The target is the Dam-replacing protein HTH domain-containing protein from Moraxellaceae.

Target sequence: MAEQTDQQAEYLEMRGLDDQHYQGLILEYLRKFKQAKRADFEKLLIDKLPQILDEDQRRHRVRNLLQKMRRDGLVEAKGLTWYLKKS

Starting nanobody, numbered sequentially along the chain: EVQLLESGGGLVQAGDSLRLSCAASGRTSSTNAMGWFRQAPGKEREFVAAILVRFDITYYADSVKGRFTISRDNAKNTVYLQMNSLKPEDTAIYYCAAKVTKNYGGIFKASGYNYWGQGTQVTVSS

In silico complex, binder last:
Amino acid sequence: MAEQTDQQAEYLEMRGLDDQHYQGLILEYLRKFKQAKRADFEKLLIDKLPQILDEDQRRHRVRNLLQKMRRDGLVEAKGLTWYLKKS
Amino acid sequence: EVQLLESGGGLVQAGDSLRLSCAASGRTSSTNAMGWFRQAPGKEREFVAAILVRFDITYYADSVKGRFTISRDNAKNTVYLQMNSLKPEDTAIYYCAAKVTKNYGGIFKASGYNYWGQGTQVTVSS
Repeated sequence: MAEQTDQQAEYLEMRGLDDQHYQGLILEYLRKFKQAKRADFEKLLIDKLPQILDEDQRRHRVRNLLQKMRRDGLVEAKGLTWYLKKS
Repeated sequence: EVQLLESGGGLVQAGDSLRLSCAASGRTSSTNAMGWFRQAPGKEREFVAAILVRFDITYYADSVKGRFTISRDNAKNTVYLQMNSLKPEDTAIYYCAAKVTKNYGGIFKASGYNYWGQGTQVTVSS
């Protein structure tokens, strides 16, 4: 029981670090290039996401990252194009 | 674990500029964002500006966009708020805040920040 709890806490911490890493790559890309399509982020992250994911799973992960970042107010979409949110 | 010390507040006239500083000390390596908030009498503390430490990406409240600039000096663990074209409506206590959570959610809300300074008063007269 204690070993599983410790492993769960470590697991959750590692997932948080992974999310921060992926979000950082997306934010840095948008800072540098100002705008992007989802395909640009898919290309950006193709070698960084877990290699066990197939292509559809990788696309879903990218979409979920972007939607979370939009909900958090970090980015915005106008049509199919993504930007850093200006406020 | 993180201590924040604001300075640079004061009394100025409308149209003047003022620069606030926030010196961070302690365990600052885990800080992923720094923010400025302000609280006018009778109002809730409101977001002013934030900077993402790793990337120097900045965000501003609509009411200050174009007039205020947040920046930081990595070597000194210090964040600044340059306030230009000040208006009486900018009168408030200004607070520096640090976020150490492992993601960037909540940077526009006071509840998203873990450590706070004591505040510095800015008063803008006509």

All structures and effects on binding here are computed, not measured, and reflect how a structure prediction model rates the interface.

## Step 1: Two loops at once

What does F55R+I57M+F108S do to the starting nanobody, our baseline?

Prediction: Binding diminishes sharply, and the model cannot place the variant reliably. In CDR2, baseline F55 rests against target G24 and E28, with a backbone hydrogen bond to R31, while I57 nestles among target L27, R31 and L84. In CDR3, F108 covers target G73. Trading two rings for polar side chains plausibly costs hydrophobic contact.

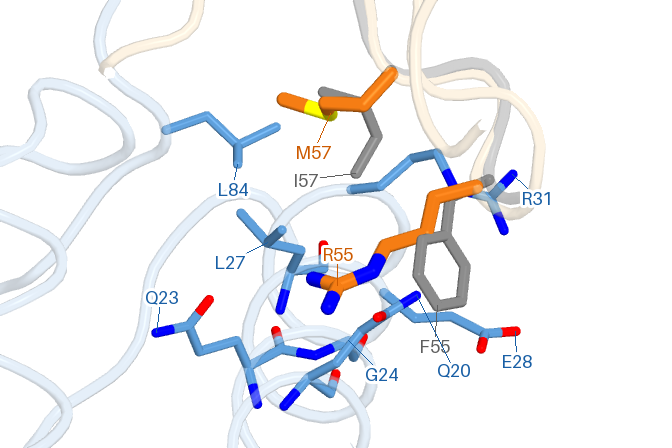
F55R and I57M near target G24, L27, E28 and R31, with old side chains gray, new ones orange and target residues blue. Here and below, any dashes link polar atoms that lie close in one sampled model; the text goes by what most predictions agree on, which may be fewer bonds.

## Step 2: A charge at 57

How does L52Y+I57E+I107V fare?

Prediction: Binding drops steeply, leaving no dependable pose. Baseline L52, in CDR2, grazes target L27, and I107, in CDR3, leans on target L74. Glutamate at 57 might pair with target R31, but it also puts a charge beside two leucines.

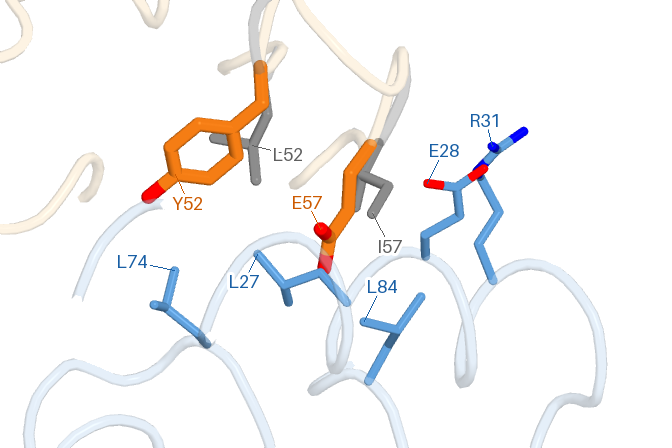
I57E and L52Y near target L27, R31 and L84.

## Step 3: The hydroxyl at 59

What follows from Y59F+G105E+I107T?

Prediction: The trio greatly diminishes binding, and the pose is uncertain. Baseline Y59, in CDR2, touches target L74 and hydrogen-bonds to its backbone, presumably through the hydroxyl that phenylalanine lacks. Glutamate at CDR3 position 105 may also be repelled by nearby target D72.

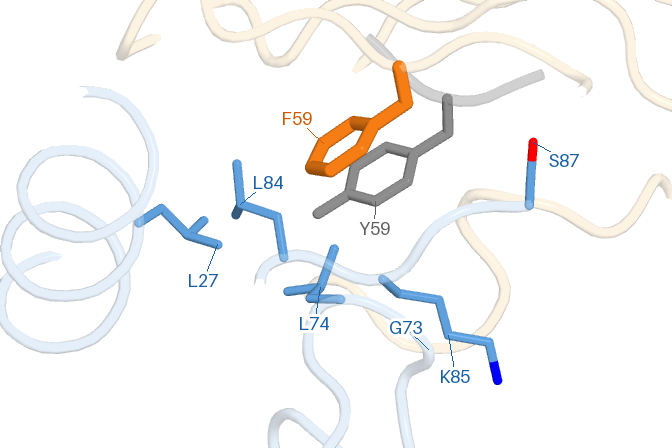
Y59F near target G73, L74 and K85.

## Step 4: Two leucines and a phenylalanine

What happens with I57L+K102L+Y104F?

Prediction: Binding falls heavily, with no trustworthy pose. In the baseline's CDR3, K102 forms a salt bridge with target E13 and touches L17, while Y104 spans target Q20, L27 and L74. The replacements remove a charge and a hydroxyl and shift the branching at 57, so the cause is unresolved.

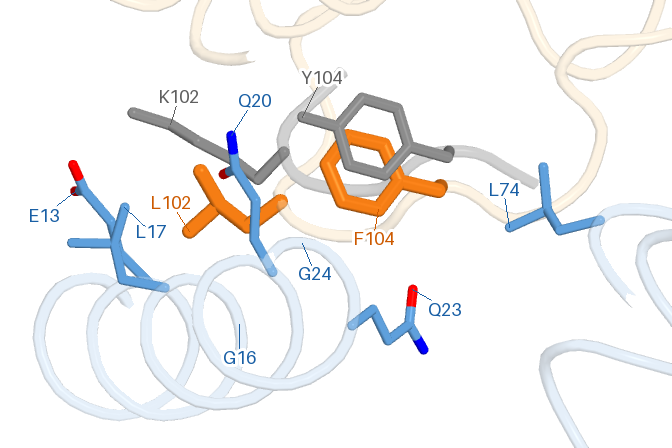
Y104F and K102L near target E13, L17, Q20 and L74.

## Step 5: Tryptophan at 108

What is the effect of N32T+K99Q+F108W?

Prediction: This set boosts binding and becomes the baseline. W108 keeps the contact with target G73 and adds hydrogen bonds to the backbone of target D72 and G73. Nanobody R54, in CDR2, gains a salt bridge with target E28, while framework Y60 loses its backbone hydrogen bond to target S87.

T32, in CDR1, gives up a faint contact with target Q20, and CDR3 position 99 has no lasting contact before or after. The tryptophan is the visible change, but the credit belongs to the group.

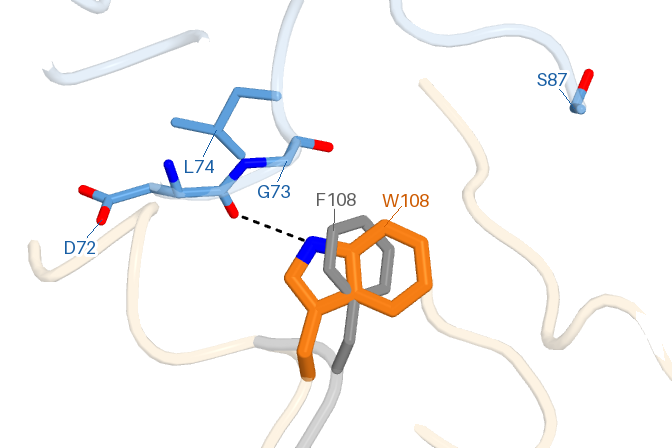
F108W beside target D72, G73 and L74.

## Step 6: Aliphatic side chains

Where does L52V+Y104L+I107L take the design?

Prediction: Binding diminishes, so the baseline stands. Nanobody Y104 reaches target Q20, Q23, L27 and L74, whereas L104 holds only Q23, adding a backbone hydrogen bond there. Leucine seems too short to bridge the patch.

V52 sits more firmly on target L27, and L107 still meets target L74. Elsewhere, nanobody R54 leaves target E28 for H21, F55 loses target L27, and N103 picks up target D19.

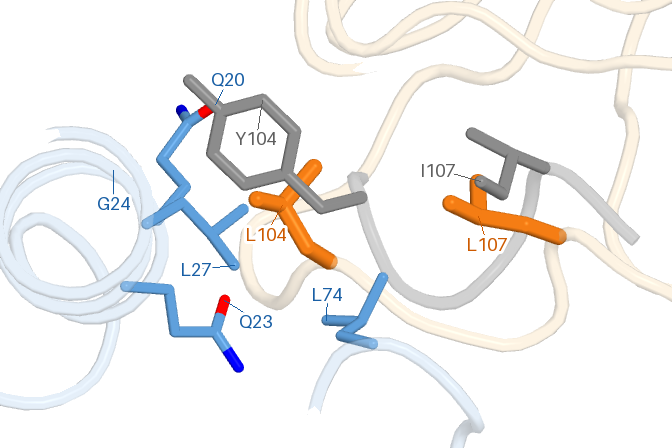
Y104L and I107L near target Q20, Q23, L27 and L74.

## Step 7: Three aromatic positions

What comes of Y59V+Y104H+W108K?

Prediction: A large loss of binding follows, and the model finds no convincing placement. Baseline Y59 lies against target L74 and K85, Y104 also meets L74, and W108 covers neighboring G73. Removing all three large rings probably strips much of the cover from this target loop.

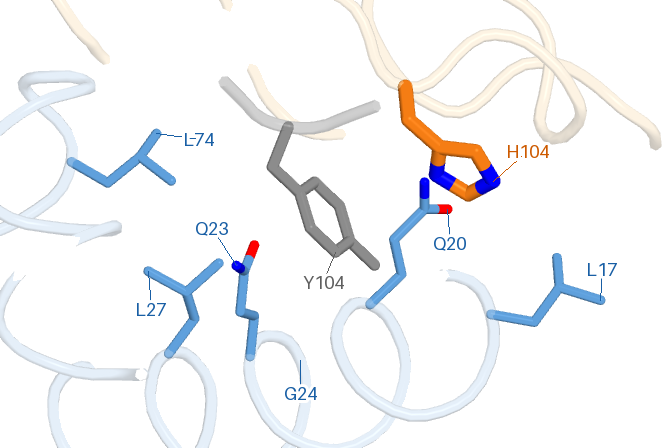
Y104H near target Q20, Q23, L27 and L74.

## Step 8: Charges in CDR2

How does the interface respond to L52E+R54K+Y104V?

Prediction: Binding is much diminished, and the pose is unresolved. Lysine at 54 could in principle keep the salt bridge to target E28. However, glutamate at 52 brings a charge toward hydrophobic target L27, and valine at 104 has little of tyrosine's reach.

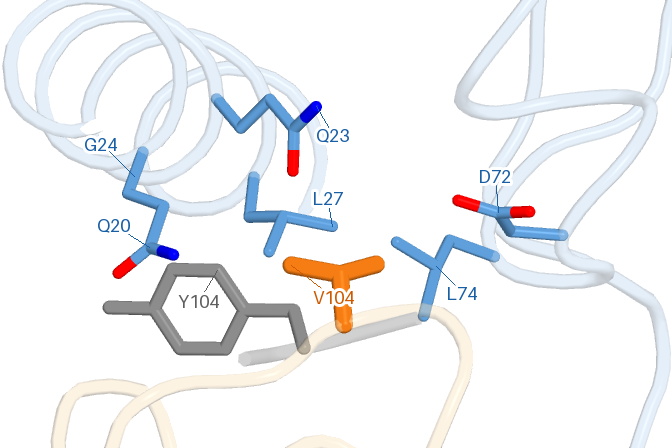
Y104V near target Q20, Q23, L27 and L74.

## Step 9: A pair of tyrosines

What does F55Y+I107Y bring?

Prediction: The pair strongly diminishes binding, with no reliable pose. Baseline F55 lies across G24, L27 and E28 of a target helix, where an added hydroxyl may lack room. Tyrosine at 107 might equally crowd target L74.

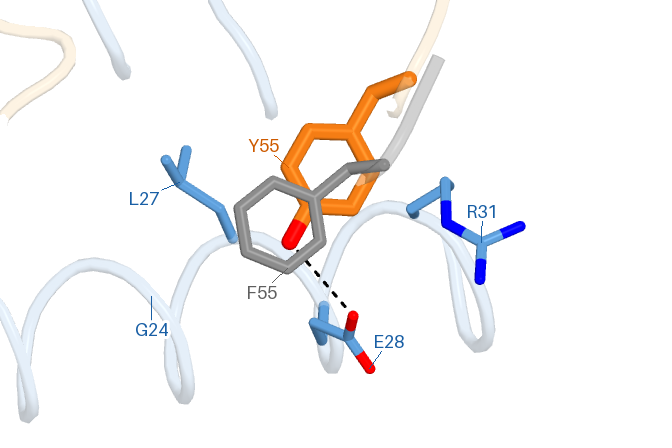
F55Y beside target G24, L27, E28 and R31.

## Step 10: Shifting charge in CDR3

How does K102L+S111E compare?

Prediction: Binding gets a boost, and both replacements carry forward. In the outgoing baseline, K102 already touches target Q20 instead of pairing with E13, and leucine preserves that contact. Position 111 has no persistent partner either way.

Nanobody Y104 gains a backbone hydrogen bond to target Q20 and a contact with G24, while W108 loses its bond to target G73. The benefit may be indirect, through how the loop sits. It also suggests that K102L alone does not explain step 4.

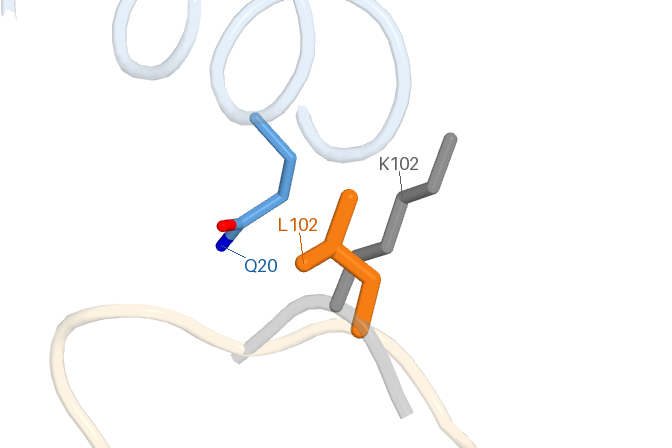
K102L beside target Q20.

## Step 11: Two alanines

What happens under Y59A+G105A?

Prediction: The pair diminishes binding, and the nanobody adopts a different pose. A59 loses the tyrosine's hydrogen bond to target L74 and its contacts with L74 and K85. Position 105 goes from brushing target D72 and L74 to brushing R31 and L84, consistent with the loss of an anchor.

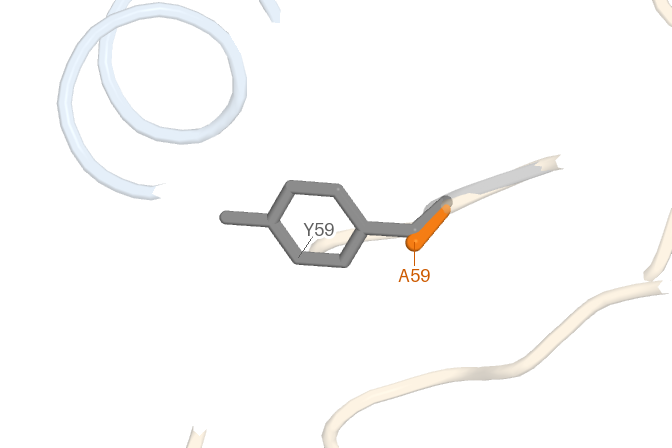
Y59A, with the old nanobody overlaid on the new pose and no target residue near enough to draw.

## Step 12: Larger side chains

What is the result of L52M+F55Y+N103R?

Prediction: Binding declines sharply, and no pose is convincing. Baseline L52 and N103 only skim target L27 and Q20, respectively. F55Y alters a closer contact and also appears in step 9, which makes it a suspect, though it is never tested alone.

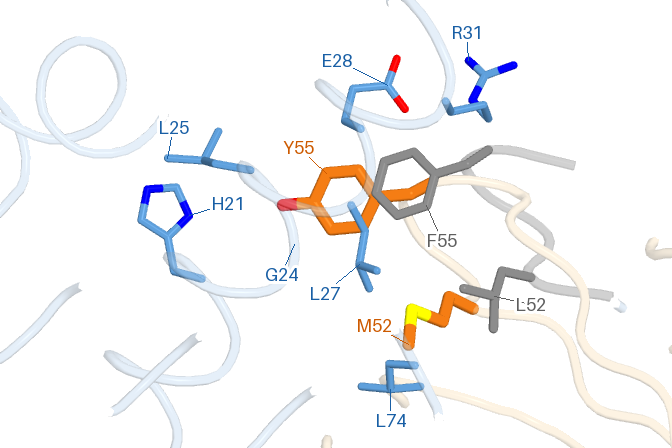
F55Y and L52M near target G24, L27 and E28.

## Step 13: The middle of CDR3

Where does Y104F+G105S+I107N lead?

Prediction: Binding suffers badly, and the placement is uncertain. Phenylalanine drops the hydroxyl from nanobody Y104, which lies among target Q23, G24, L27 and L74. Serine may restrict a bend that glycine allows, and asparagine at 107 offers a polar group to hydrophobic target L74.

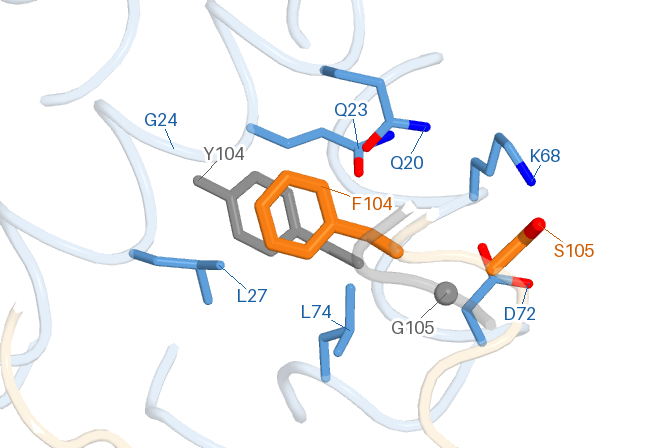
Y104F and G105S near target Q23, L27, D72 and L74.

## Step 14: Shorter side chains in CDR2

What does R54S+I57V change?

Prediction: It diminishes binding severely, leaving no credible pose. Serine at 54 cannot form the salt bridge to target E28. Valine at 57 is one carbon smaller than isoleucine and may underfill the space among target L27, R31 and L84.

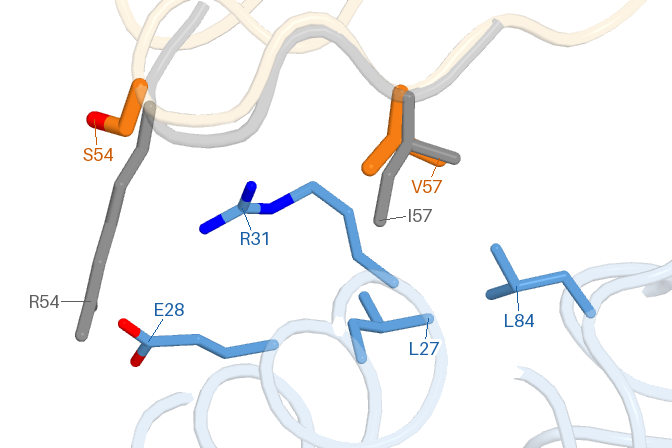
I57V and R54S near target L27, E28, R31 and L84.

## Step 15: Two reversions and a leucine

How does L102K+W108F+G112L perform?

Prediction: The combination boosts binding and becomes the baseline. K102 touches target Q20, as leucine does. F108 gives up tryptophan's hydrogen bond to target D72 but lies against D72, G73 and L74, so that bond appears dispensable. CDR3 position 112 has no lasting contact before or after, and the contacts do not reveal which replacement drives the gain.

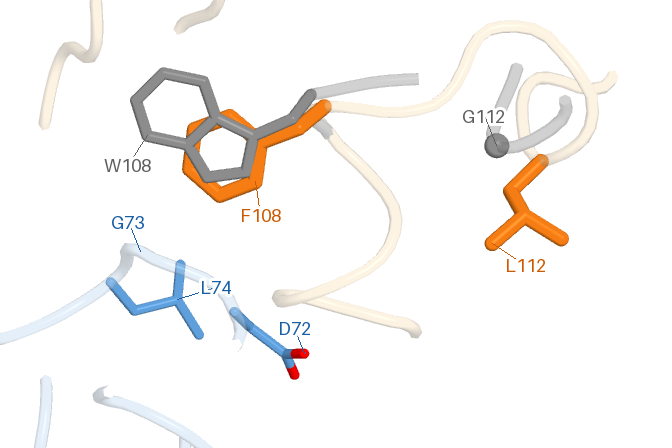
W108F and G112L, with target D72, G73 and L74.

## Step 16: Alanine and methionine

What follows from G105A+F108M?

Prediction: Binding diminishes sharply, and the baseline is retained. M108 keeps none of the ring's contacts, suggesting that a flat face suits this target loop. A105 grazes only target D72, where glycine also grazes Q23 and L74.

Nanobody R54 loses its salt bridge, K102 leaves target Q20, and framework K65 loses a hydrogen bond to the backbone of target K86. New contacts, from nanobody Y104 to target Q23 and from I107 to target L74, do not compensate.

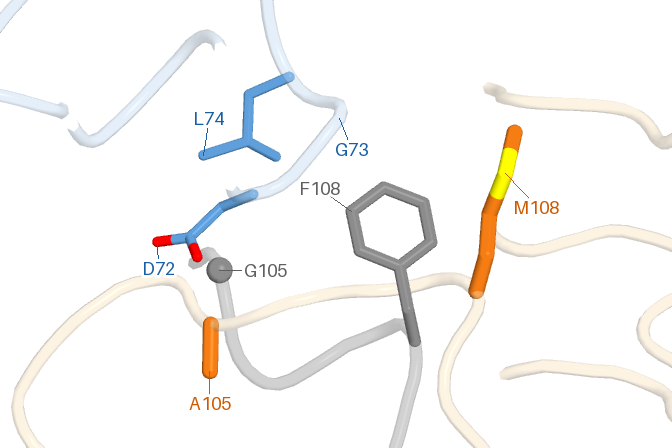
F108M and G105A near target D72, G73 and L74.

## What this target wants

The best design comes from step 15: EVQLLESGGGLVQAGDSLRLSCAASGRTSSTTAMGWFRQAPGKEREFVAAILVRFDITYYADSVKGRFTISRDNAKNTVYLQMNSLKPEDTAIYYCAAQVTKNYGGIFKAELYNYWGQGTQVTVSS

It differs from the start by N32T+K99Q+S111E+G112L and is predicted to bind far better, with a confidently modelled interface. None of the four holds a lasting target contact, so they may act by shaping the loops.

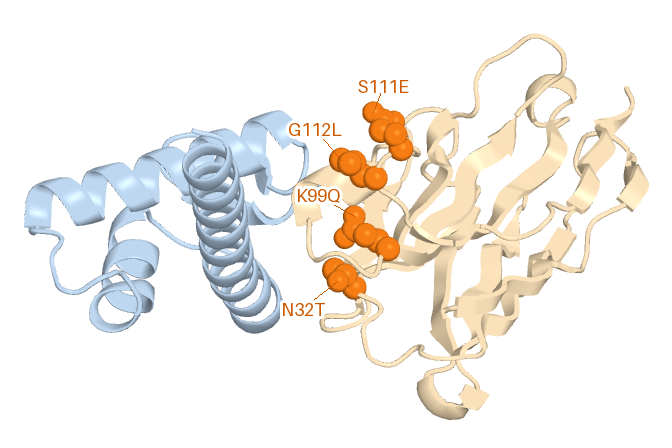
The final complex, with the target pale blue, the nanobody pale orange and side chains that differ from the start as orange spheres.

Against the target helix, the predictions favor nanobody R54 pairing with E28, a phenylalanine at 55 over G24 and L27, and an isoleucine at 57 among L27, R31 and L84. Around target L74, they favor a hydrogen-bonding tyrosine at 59, a tyrosine at 104 reaching across to the helix, and phenylalanine or tryptophan at 108. Nanobody position 102 accepts lysine or leucine beside target Q20, while framework Y60 and K65 hold the target's C-terminal end.

The predictions argue against losing those rings, adding a hydroxyl at 55, placing charges by the target's leucines, or replacing nanobody L52, G105 or I107. Because every step combines replacements, these preferences are inferred from patterns across the variants.